# An antibody Fv against a Streptobacillus helix-turn-helix domain protein

The starting design was an antibody Fv set against a helix-turn-helix domain protein from Streptobacillus moniliformis.

Target: MKKSSNFKFRLKEALKIKNISQRMLALQTNLAPATIANYLNGRNSAKYENIEKISKVLNVDPQWLDGYDVPFSNLYANYSFTAEEKKYLDNWLNTNQLYFDSLNITSIDKENLKQAMIESFIRSLKNKDK

Starting design: VH: EVQLQQSGAELVKPGASVKLSCTASGFDLAFWFMHWVKQRPEQGLEWIGRILLVIGDLKYDPKFQGKATITADTSSNTAYLQLSSLTSEDTAVYYCARGLTMIYWGQGTTLTVSS VL: DIVLTQSQKFMSTSVGDRVSVTCKASQNVDDYLAWYQQKPGQSPKALIYSASNRYSGVPDRFTGSGSGTDFTLTISNVQSEDLAEYFCQQLYNSPLTFGGGTKLEIK

The predicted pose of the binder on its target:
Amino acid sequence: MKKSSNFKFRLKEALKIKNISQRMLALQTNLAPATIANYLNGRNSAKYENIEKISKVLNVDPQWLDGYDVPFSNLYANYSFTAEEKKYLDNWLNTNQLYFDSLNITSIDKENLKQAMIESFIRSLKNKDK
Amino acid sequence: EVQLQQSGAELVKPGASVKLSCTASGFDLAFWFMHWVKQRPEQGLEWIGRILLVIGDLKYDPKFQGKATITADTSSNTAYLQLSSLTSEDTAVYYCARGLTMIYWGQGTTLTVSS
Amino acid sequence: DIVLTQSQKFMSTSVGDRVSVTCKASQNVDDYLAWYQQKPGQSPKALIYSASNRYSGVPDRFTGSGSGTDFTLTISNVQSEDLAEYFCQQLYNSPLTFGGGTKLEIK
């Protein structure tokens, strides 16, 4: 695997992309706020254990977060959707979009819910032996 | 092998619209940042915007708001750049690039806007 | 918008020389700066990420340095194939702006 970035940059971008504050990340990872701040200013490097904790909260691939040239999310990287399966998934998610928009929850929780639905969909496809 | 194959050269009249394409092979475009970049000889490289389909992330340089529309189609593994209300200022080479740090680049598409 | 200024639009050098291409940011971009090489008729090629890290396959003679606002790409032992235009790009904030470019000519 080739590096194309570093953890400091990827963490900064992931917080922007996911619209999550440093404080909220610290709360959801159970890491001290100073730990997150020191990662972002480059004073500390992160042990892989903390990279994994952060990647789970942010719903990104831990190798992507660590600066490697890999997909942003590895959830579906090992499943090759056909064109018809992708269309079916898109329709299924769009049908549920108004429900997601009506929920009074954070955007990260909405993404986690969408991810759980996609995981269930993939599991269903694997059980059909297609 | 990672490849970005862009559509062929375009010659269009002012006021028209054009849709440029960038087809990915060797990876699933939905899971990667895809950027569009404009290059004119005396103006250098200008970042137009980016898309990440899996989360719906779409960003533009404000000066391309209203001019450029970035879309992508997961079934064809293709990113698109649509340019509207073309003027001579839109004559340029347009590149697509993959990755947050833009490692992989397409070969470029030359757009000429001429009456 | 963060403006990147490459003050030298053209530079001329000889094989074996050392040359430095500069890039100055209008505000602090930390080390979120990349360097690209574009040979005539080709697409840009990524050389440096995070101000000082070479991508895999980039020769050791290419060295990036700097942080904050002042950045330098140094090419030691210049080779004839280094005839190219060199661009910096900041990745600190959108829009992800580029420098104006520096054309390196080999005598």

Binder residues carry HC (heavy chain) or LC (light chain), target residues carry no prefix, and numbering is sequential along each chain. All structures and effects were obtained by computational prediction, not by measurement.

The light chain lay along the target's N-terminal loop and the following helix, with LC Asp30 and LC Asp31 pairing with Lys8. The first two heavy-chain binding loops, CDR-H1 and CDR-H2, gathered around the target loop bearing Pro71 and Phe72. CDR-H3 spanned both regions, placing HC Leu100 against Phe9, Glu13 and Trp64. Each design was compared with the parent sequence, the best one up to that point.

## 1. HC L52R and HC I103M

Predicted affinity decreased sharply with HC L52R and HC I103M. HC Leu52 in CDR-H2 had packed against Phe72, and HC Ile103 in CDR-H3 against Ser4 and Asp69. Placing a charge in the nonpolar cluster around Phe72 was a plausible cause, but no reliable pose emerged and neither edit was tested alone.

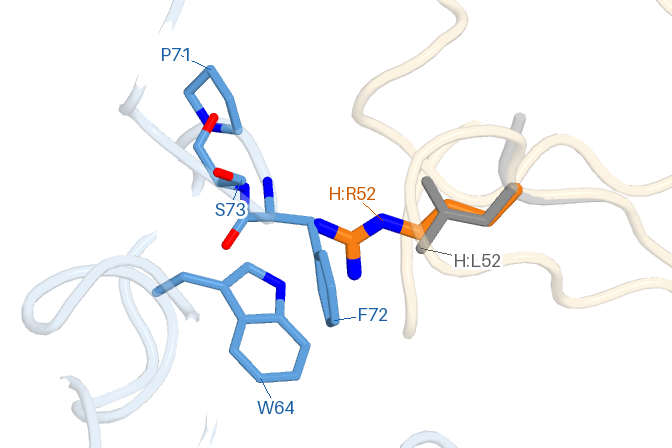
HC L52R overlaid on the parent pose near Trp64 and Phe72, with the old side chain gray, the new one orange and target residues blue. Each close-up shows one of several predicted models, with close polar atoms joined by dashes; a bond that most other predictions lack is treated as absent in the text.

## 2. LC Y32T and LC Y49L

LC Y32T with LC Y49L was computed to be strongly unfavorable. LC Tyr32 in CDR-L1 had covered Lys8, Phe9 and Lys12, while the framework residue LC Tyr49 lay along Lys3, Ser4 and Ser5. Losing both broad rings may have removed too much packing surface, although the new contacts could not be modelled reliably.

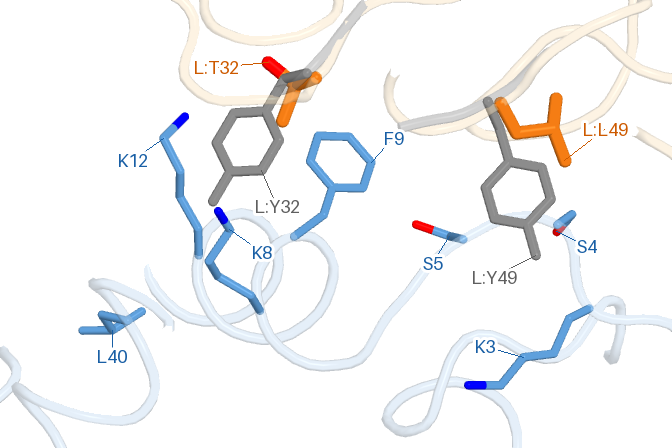
LC Y32T and LC Y49L overlaid on the parent pose near Ser4, Lys8, Phe9 and Lys12.

## 3. HC W32T and HC R98P

The combination of HC W32T and HC R98P was predicted to be severely damaging. HC Trp32 had rested on Asp69, Val70 and Pro71, and HC Arg98 had formed a salt bridge with Asp69. Threonine offers far less surface, and proline lacks the charge and constrains the backbone. Either could explain why no convincing pose remained.

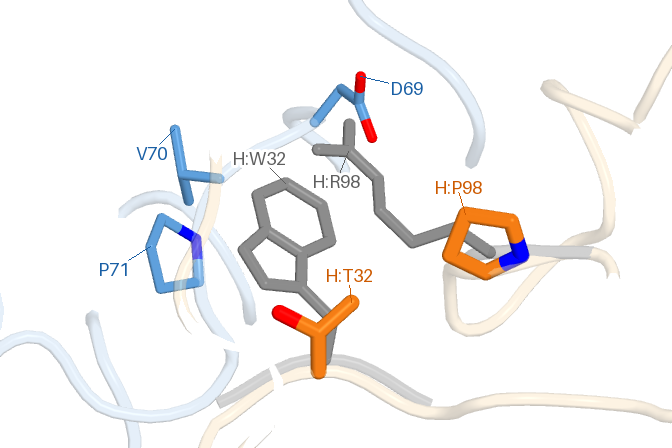
HC W32T and HC R98P overlaid on the parent pose beside Asp69, Val70 and Pro71.

## 4. HC T101I and LC S56Y

HC T101I and LC S56Y together brought a large decrease in predicted affinity. HC Thr101 had hydrogen-bonded to the Ser4 backbone, and LC Ser56 had touched Lys2. Isoleucine has no hydroxyl for such a bond, and tyrosine adds considerable bulk, but the uncertain pose left the cause open.

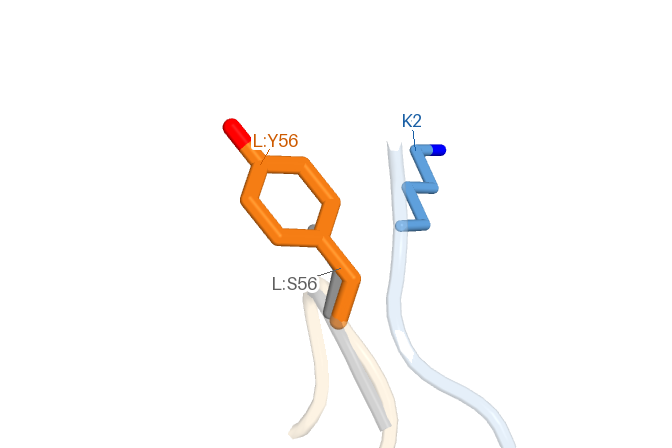
LC S56Y overlaid on the parent pose beside Lys2.

## 5. HC F31D and LC Y32F

Predicted affinity increased with HC F31D and LC Y32F, and both were carried forward. HC Asp31 kept the phenylalanine's backbone hydrogen bond with Phe72 and its contact with Tyr76. It also packed on Pro71 and Ser73 and hydrogen-bonded to the Ser73 backbone, suggesting that a small polar residue suited this loop. LC Phe32 still covered Lys8, Phe9 and Lys12, so that packing did not require the hydroxyl. The two contributions were not separated.

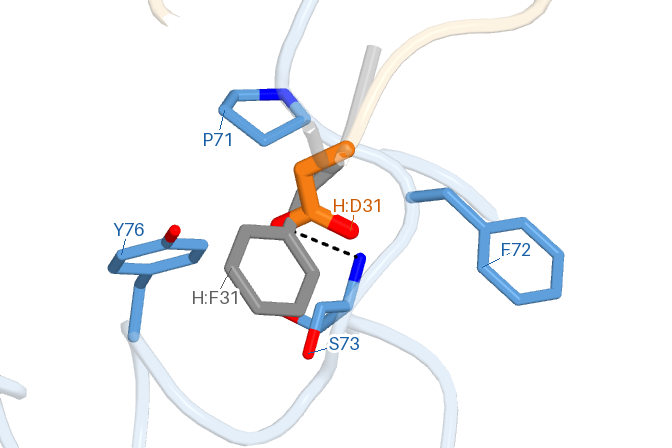
HC F31D beside Pro71, Phe72, Ser73 and Tyr76.

## 6. HC I55F and LC D30Y

Pairing HC I55F with LC D30Y was computed to be highly unfavorable. HC Ile55 had packed on Phe72, and LC Asp30 had made a salt bridge with Lys8. Crowding near Phe72 and loss of the charge pair were both possible explanations, with no dependable pose to distinguish them.

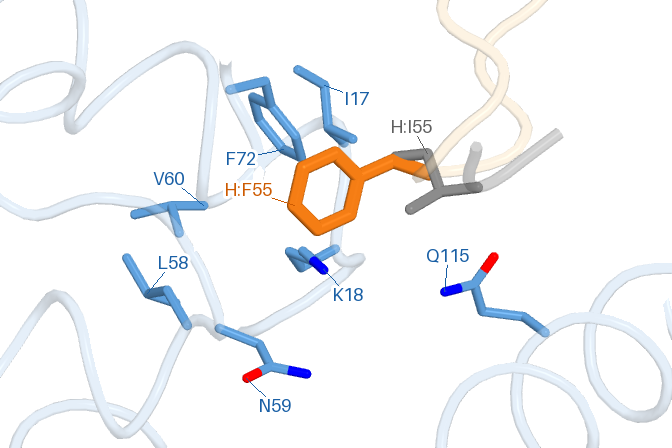
HC I55F overlaid on the parent pose near Ile17, Lys18 and Phe72.

## 7. HC D31V and HC T101Y

With HC D31V and HC T101Y, predicted affinity decreased steeply. HC Asp31 had hydrogen-bonded to the backbone of Phe72 and Ser73, while HC Thr101 had bonded to Ser4 and packed on Phe9. Valine has no polar side-chain group, and tyrosine may have been too bulky. The complex could not be placed confidently, so both reasons remained conjecture.

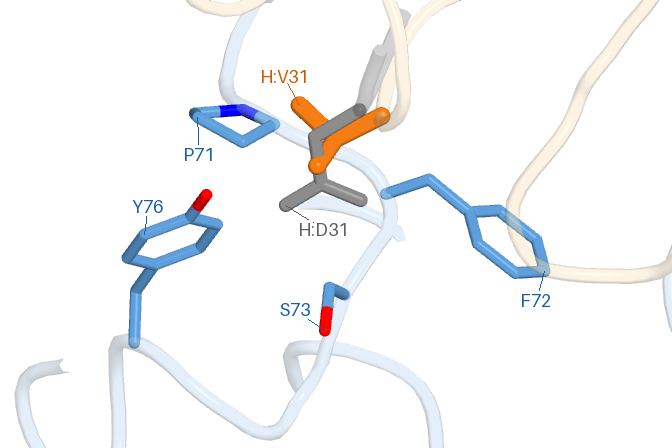
HC D31V overlaid on the parent pose beside Pro71, Phe72, Ser73 and Tyr76.

## 8. LC Y55V

LC Y55V was predicted to be tolerated, and the parent sequence stayed unchanged. LC Tyr55 in CDR-L2 had packed on Ser4, whereas the shorter valine made no consistent contact. HC Thr101 also lost its packing on Phe9. Neither contact appeared essential.

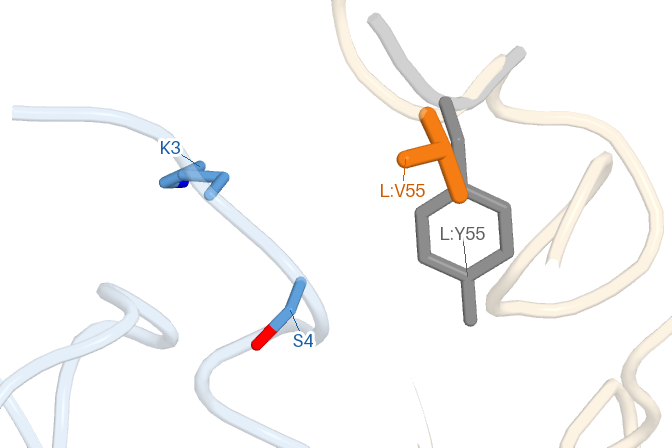
LC Y55V near Lys3 and Ser4.

## 9. LC Y49E and LC Y55F

LC Y49E with LC Y55F left predicted affinity about level and was not retained. LC Glu49 gave up the tyrosine's contacts with Lys3 and Ser4, but hydrogen-bonded to Ser5 and packed on Ser5 and Phe9. LC Phe55 stayed on Ser4. The pose shifted, separating HC Asp31 from Ser73 and breaking a hydrogen bond between HC Thr74 and Asp90. Gains and losses may have cancelled.

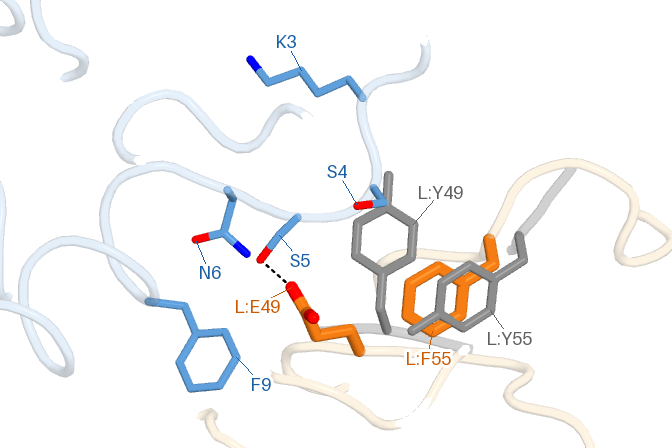
LC Y49E and LC Y55F beside Lys3, Ser4, Ser5 and Phe9.

## 10. HC V54L

The single edit HC V54L was computed to be favorable and entered the parent sequence. HC Val54 had started against Tyr76 but by this stage only grazed Ile118. Leucine packed on Tyr76, as did HC Asp28 in the new model. The longer nonpolar side chain probably gave CDR-H2 a better reach to the target surface.

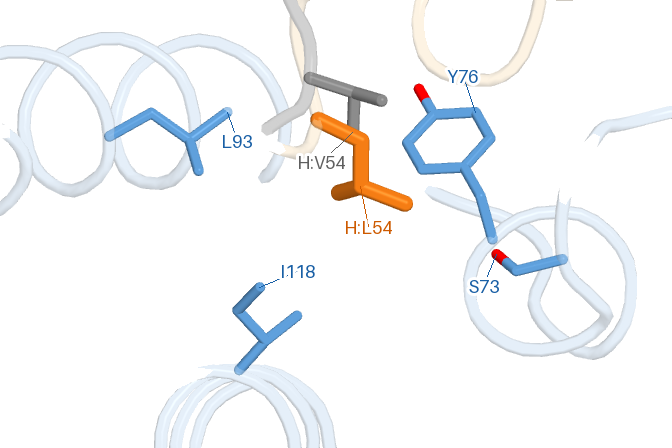
HC V54L near Ser73, Tyr76, Leu93 and Ile118.

## 11. HC D57H and HC T101E

HC D57H with HC T101E was predicted to be advantageous, and both were kept. HC Asp57 had scarcely reached Ile17, whereas histidine packed against it. HC Glu101 exchanged the threonine's hydrogen bond to Ser4 for one to Ser5, packed on Ser5 and Phe9, and formed a salt bridge with Arg10. A flexible acid seemed well matched to this basic patch, though the histidine may have shared in the gain.

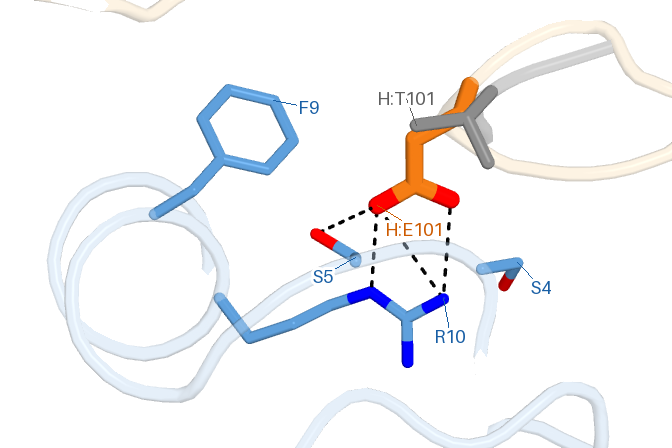
HC T101E beside Ser4, Ser5, Phe9 and Arg10.

## 12. LC Y92E

Predicted affinity hardly moved with LC Y92E, which was set aside. In CDR-L3, glutamate replaced the tyrosine's packing on Lys12 with a salt bridge, and the backbone hydrogen bonds to Lys12 and Lys16 persisted. LC Asn93 lost its bond to Lys16, while HC Asp31 gained packing on Phe72. The charge pair apparently offered no net advantage over the ring.

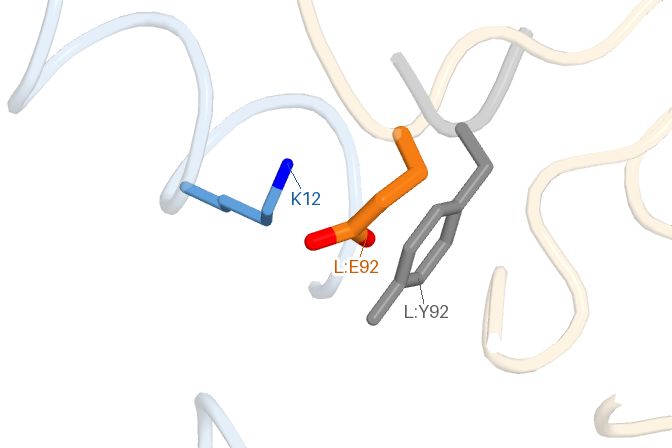
LC Y92E beside Lys12.

## 13. HC W32Y and LC Y92E

Combining HC W32Y with LC Y92E was computed to be neutral, so the parent sequence stood. HC Tyr32 kept Val70 and Pro71 but lost Asp69, and the changes seen with LC Glu92 in design 12 recurred. LC Tyr49 and LC Ser56 lost contact with Lys3 and Lys2, respectively, suggesting that the target's extreme N-terminus contributed little.

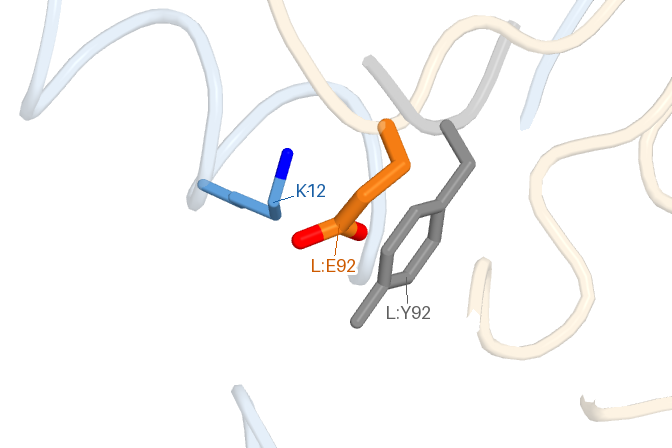
LC Y92E beside Lys12, in the design that also carried HC W32Y.

## 14. HC D28Q and LC S56N

HC D28Q and LC S56N were predicted to be tolerated but were not adopted. HC Gln28 kept the aspartate's packing on Tyr76 without its salt bridge to Lys86. LC Asn56 only brushed Lys2, and LC Tyr49 lost Lys3. These lysine contacts appeared dispensable, as exposed ones often are.

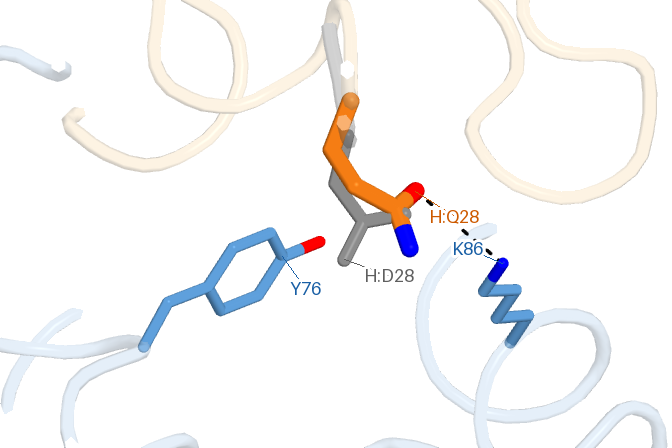
HC D28Q near Tyr76 and Lys86.

## 15. HC W32Y

On its own, HC W32Y made little difference to predicted affinity and was not carried forward. Tyrosine again covered Val70 and Pro71 without reaching Asp69, and LC Tyr49 lost Lys3. The smaller ring seemed to supply the packing that mattered.

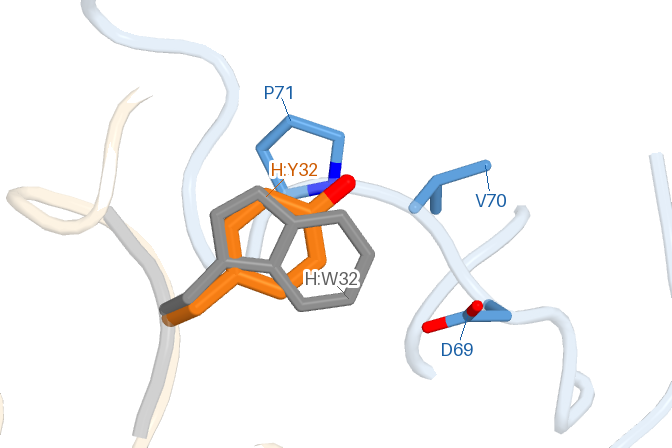
HC W32Y beside Asp69, Val70 and Pro71.

## 16. HC G56E, HC I103S and LC S50N

Predicted affinity increased with HC G56E, HC I103S and LC S50N, and all three were kept. HC Gly56 had barely approached Gln97 and Lys114, while glutamate sat near the like charge of Asp101. HC Ser103 and LC Asn50 made only marginal contacts, giving up packing on Ser4 and a hydrogen bond to Asn6, respectively. HC Glu101 gained packing on Ser4, but HC Asp28 and HC Ala30 left Tyr76, and HC Asp31 lost its bond to Ser73. The contacts did not explain the improvement.

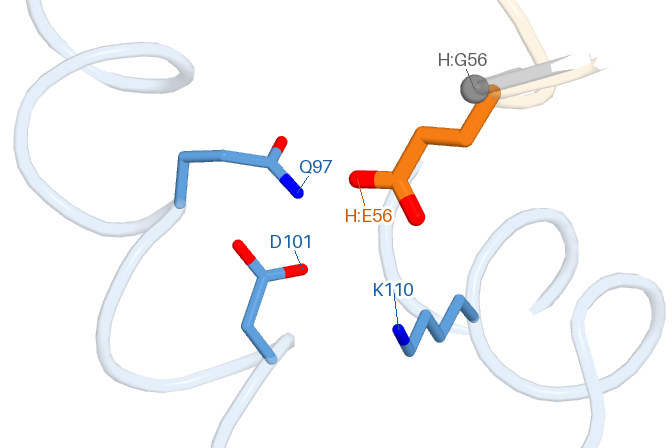
HC G56E near Gln97, Asp101 and Lys110, with the previous binder overlaid on the new pose.

## The resulting complex

Design 16 was the best overall, with a confidently modelled interface and a large increase in predicted affinity over the start. It carried HC F31D, V54L, G56E, D57H, T101E and I103S, together with LC Y32F and S50N.

Final design: VH: EVQLQQSGAELVKPGASVKLSCTASGFDLADWFMHWVKQRPEQGLEWIGRILLLIEHLKYDPKFQGKATITADTSSNTAYLQLSSLTSEDTAVYYCARGLEMSYWGQGTTLTVSS VL: DIVLTQSQKFMSTSVGDRVSVTCKASQNVDDFLAWYQQKPGQSPKALIYNASNRYSGVPDRFTGSGSGTDFTLTISNVQSEDLAEYFCQQLYNSPLTFGGGTKLEIK

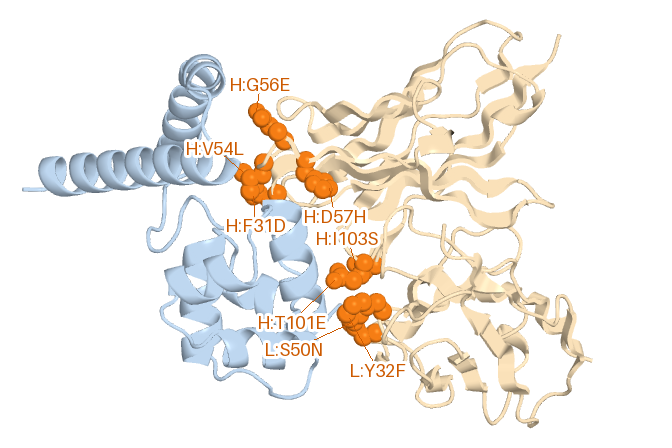
The whole final complex, with the target pale blue, the binder pale orange and side chains that differ from the start as orange spheres.

## What the target wants from a binder

The predictions favored a binder holding two regions at once. At the loop around Phe72, they favored nonpolar packing from HC Phe33, HC Leu52 and HC Ile55, and leucine at HC 54, which finally rested on Leu75. HC Asp31 supplied a backbone hydrogen bond, HC Arg98 paired with Asp69, and either tryptophan or tyrosine served at HC 32.

At the N-terminal helix, the favored designs surrounded Phe9 with HC Leu100, LC Leu91 and an aromatic ring at LC 32. Acids met the neighboring basic residues: LC Asp30 and LC Asp31 at Lys8, and HC Glu101 at Arg10. LC 49, LC 55 and LC 92 accepted some variation.

The predictions disfavored designs that added charge or bulk beside Phe72, replaced the ring at HC 32 or LC 32 with threonine, removed the salt bridges from HC Arg98 or LC Asp30, or placed isoleucine or tyrosine at HC 101. Each of these changes came with a second edit, so these cautions apply most firmly to the pairs tested.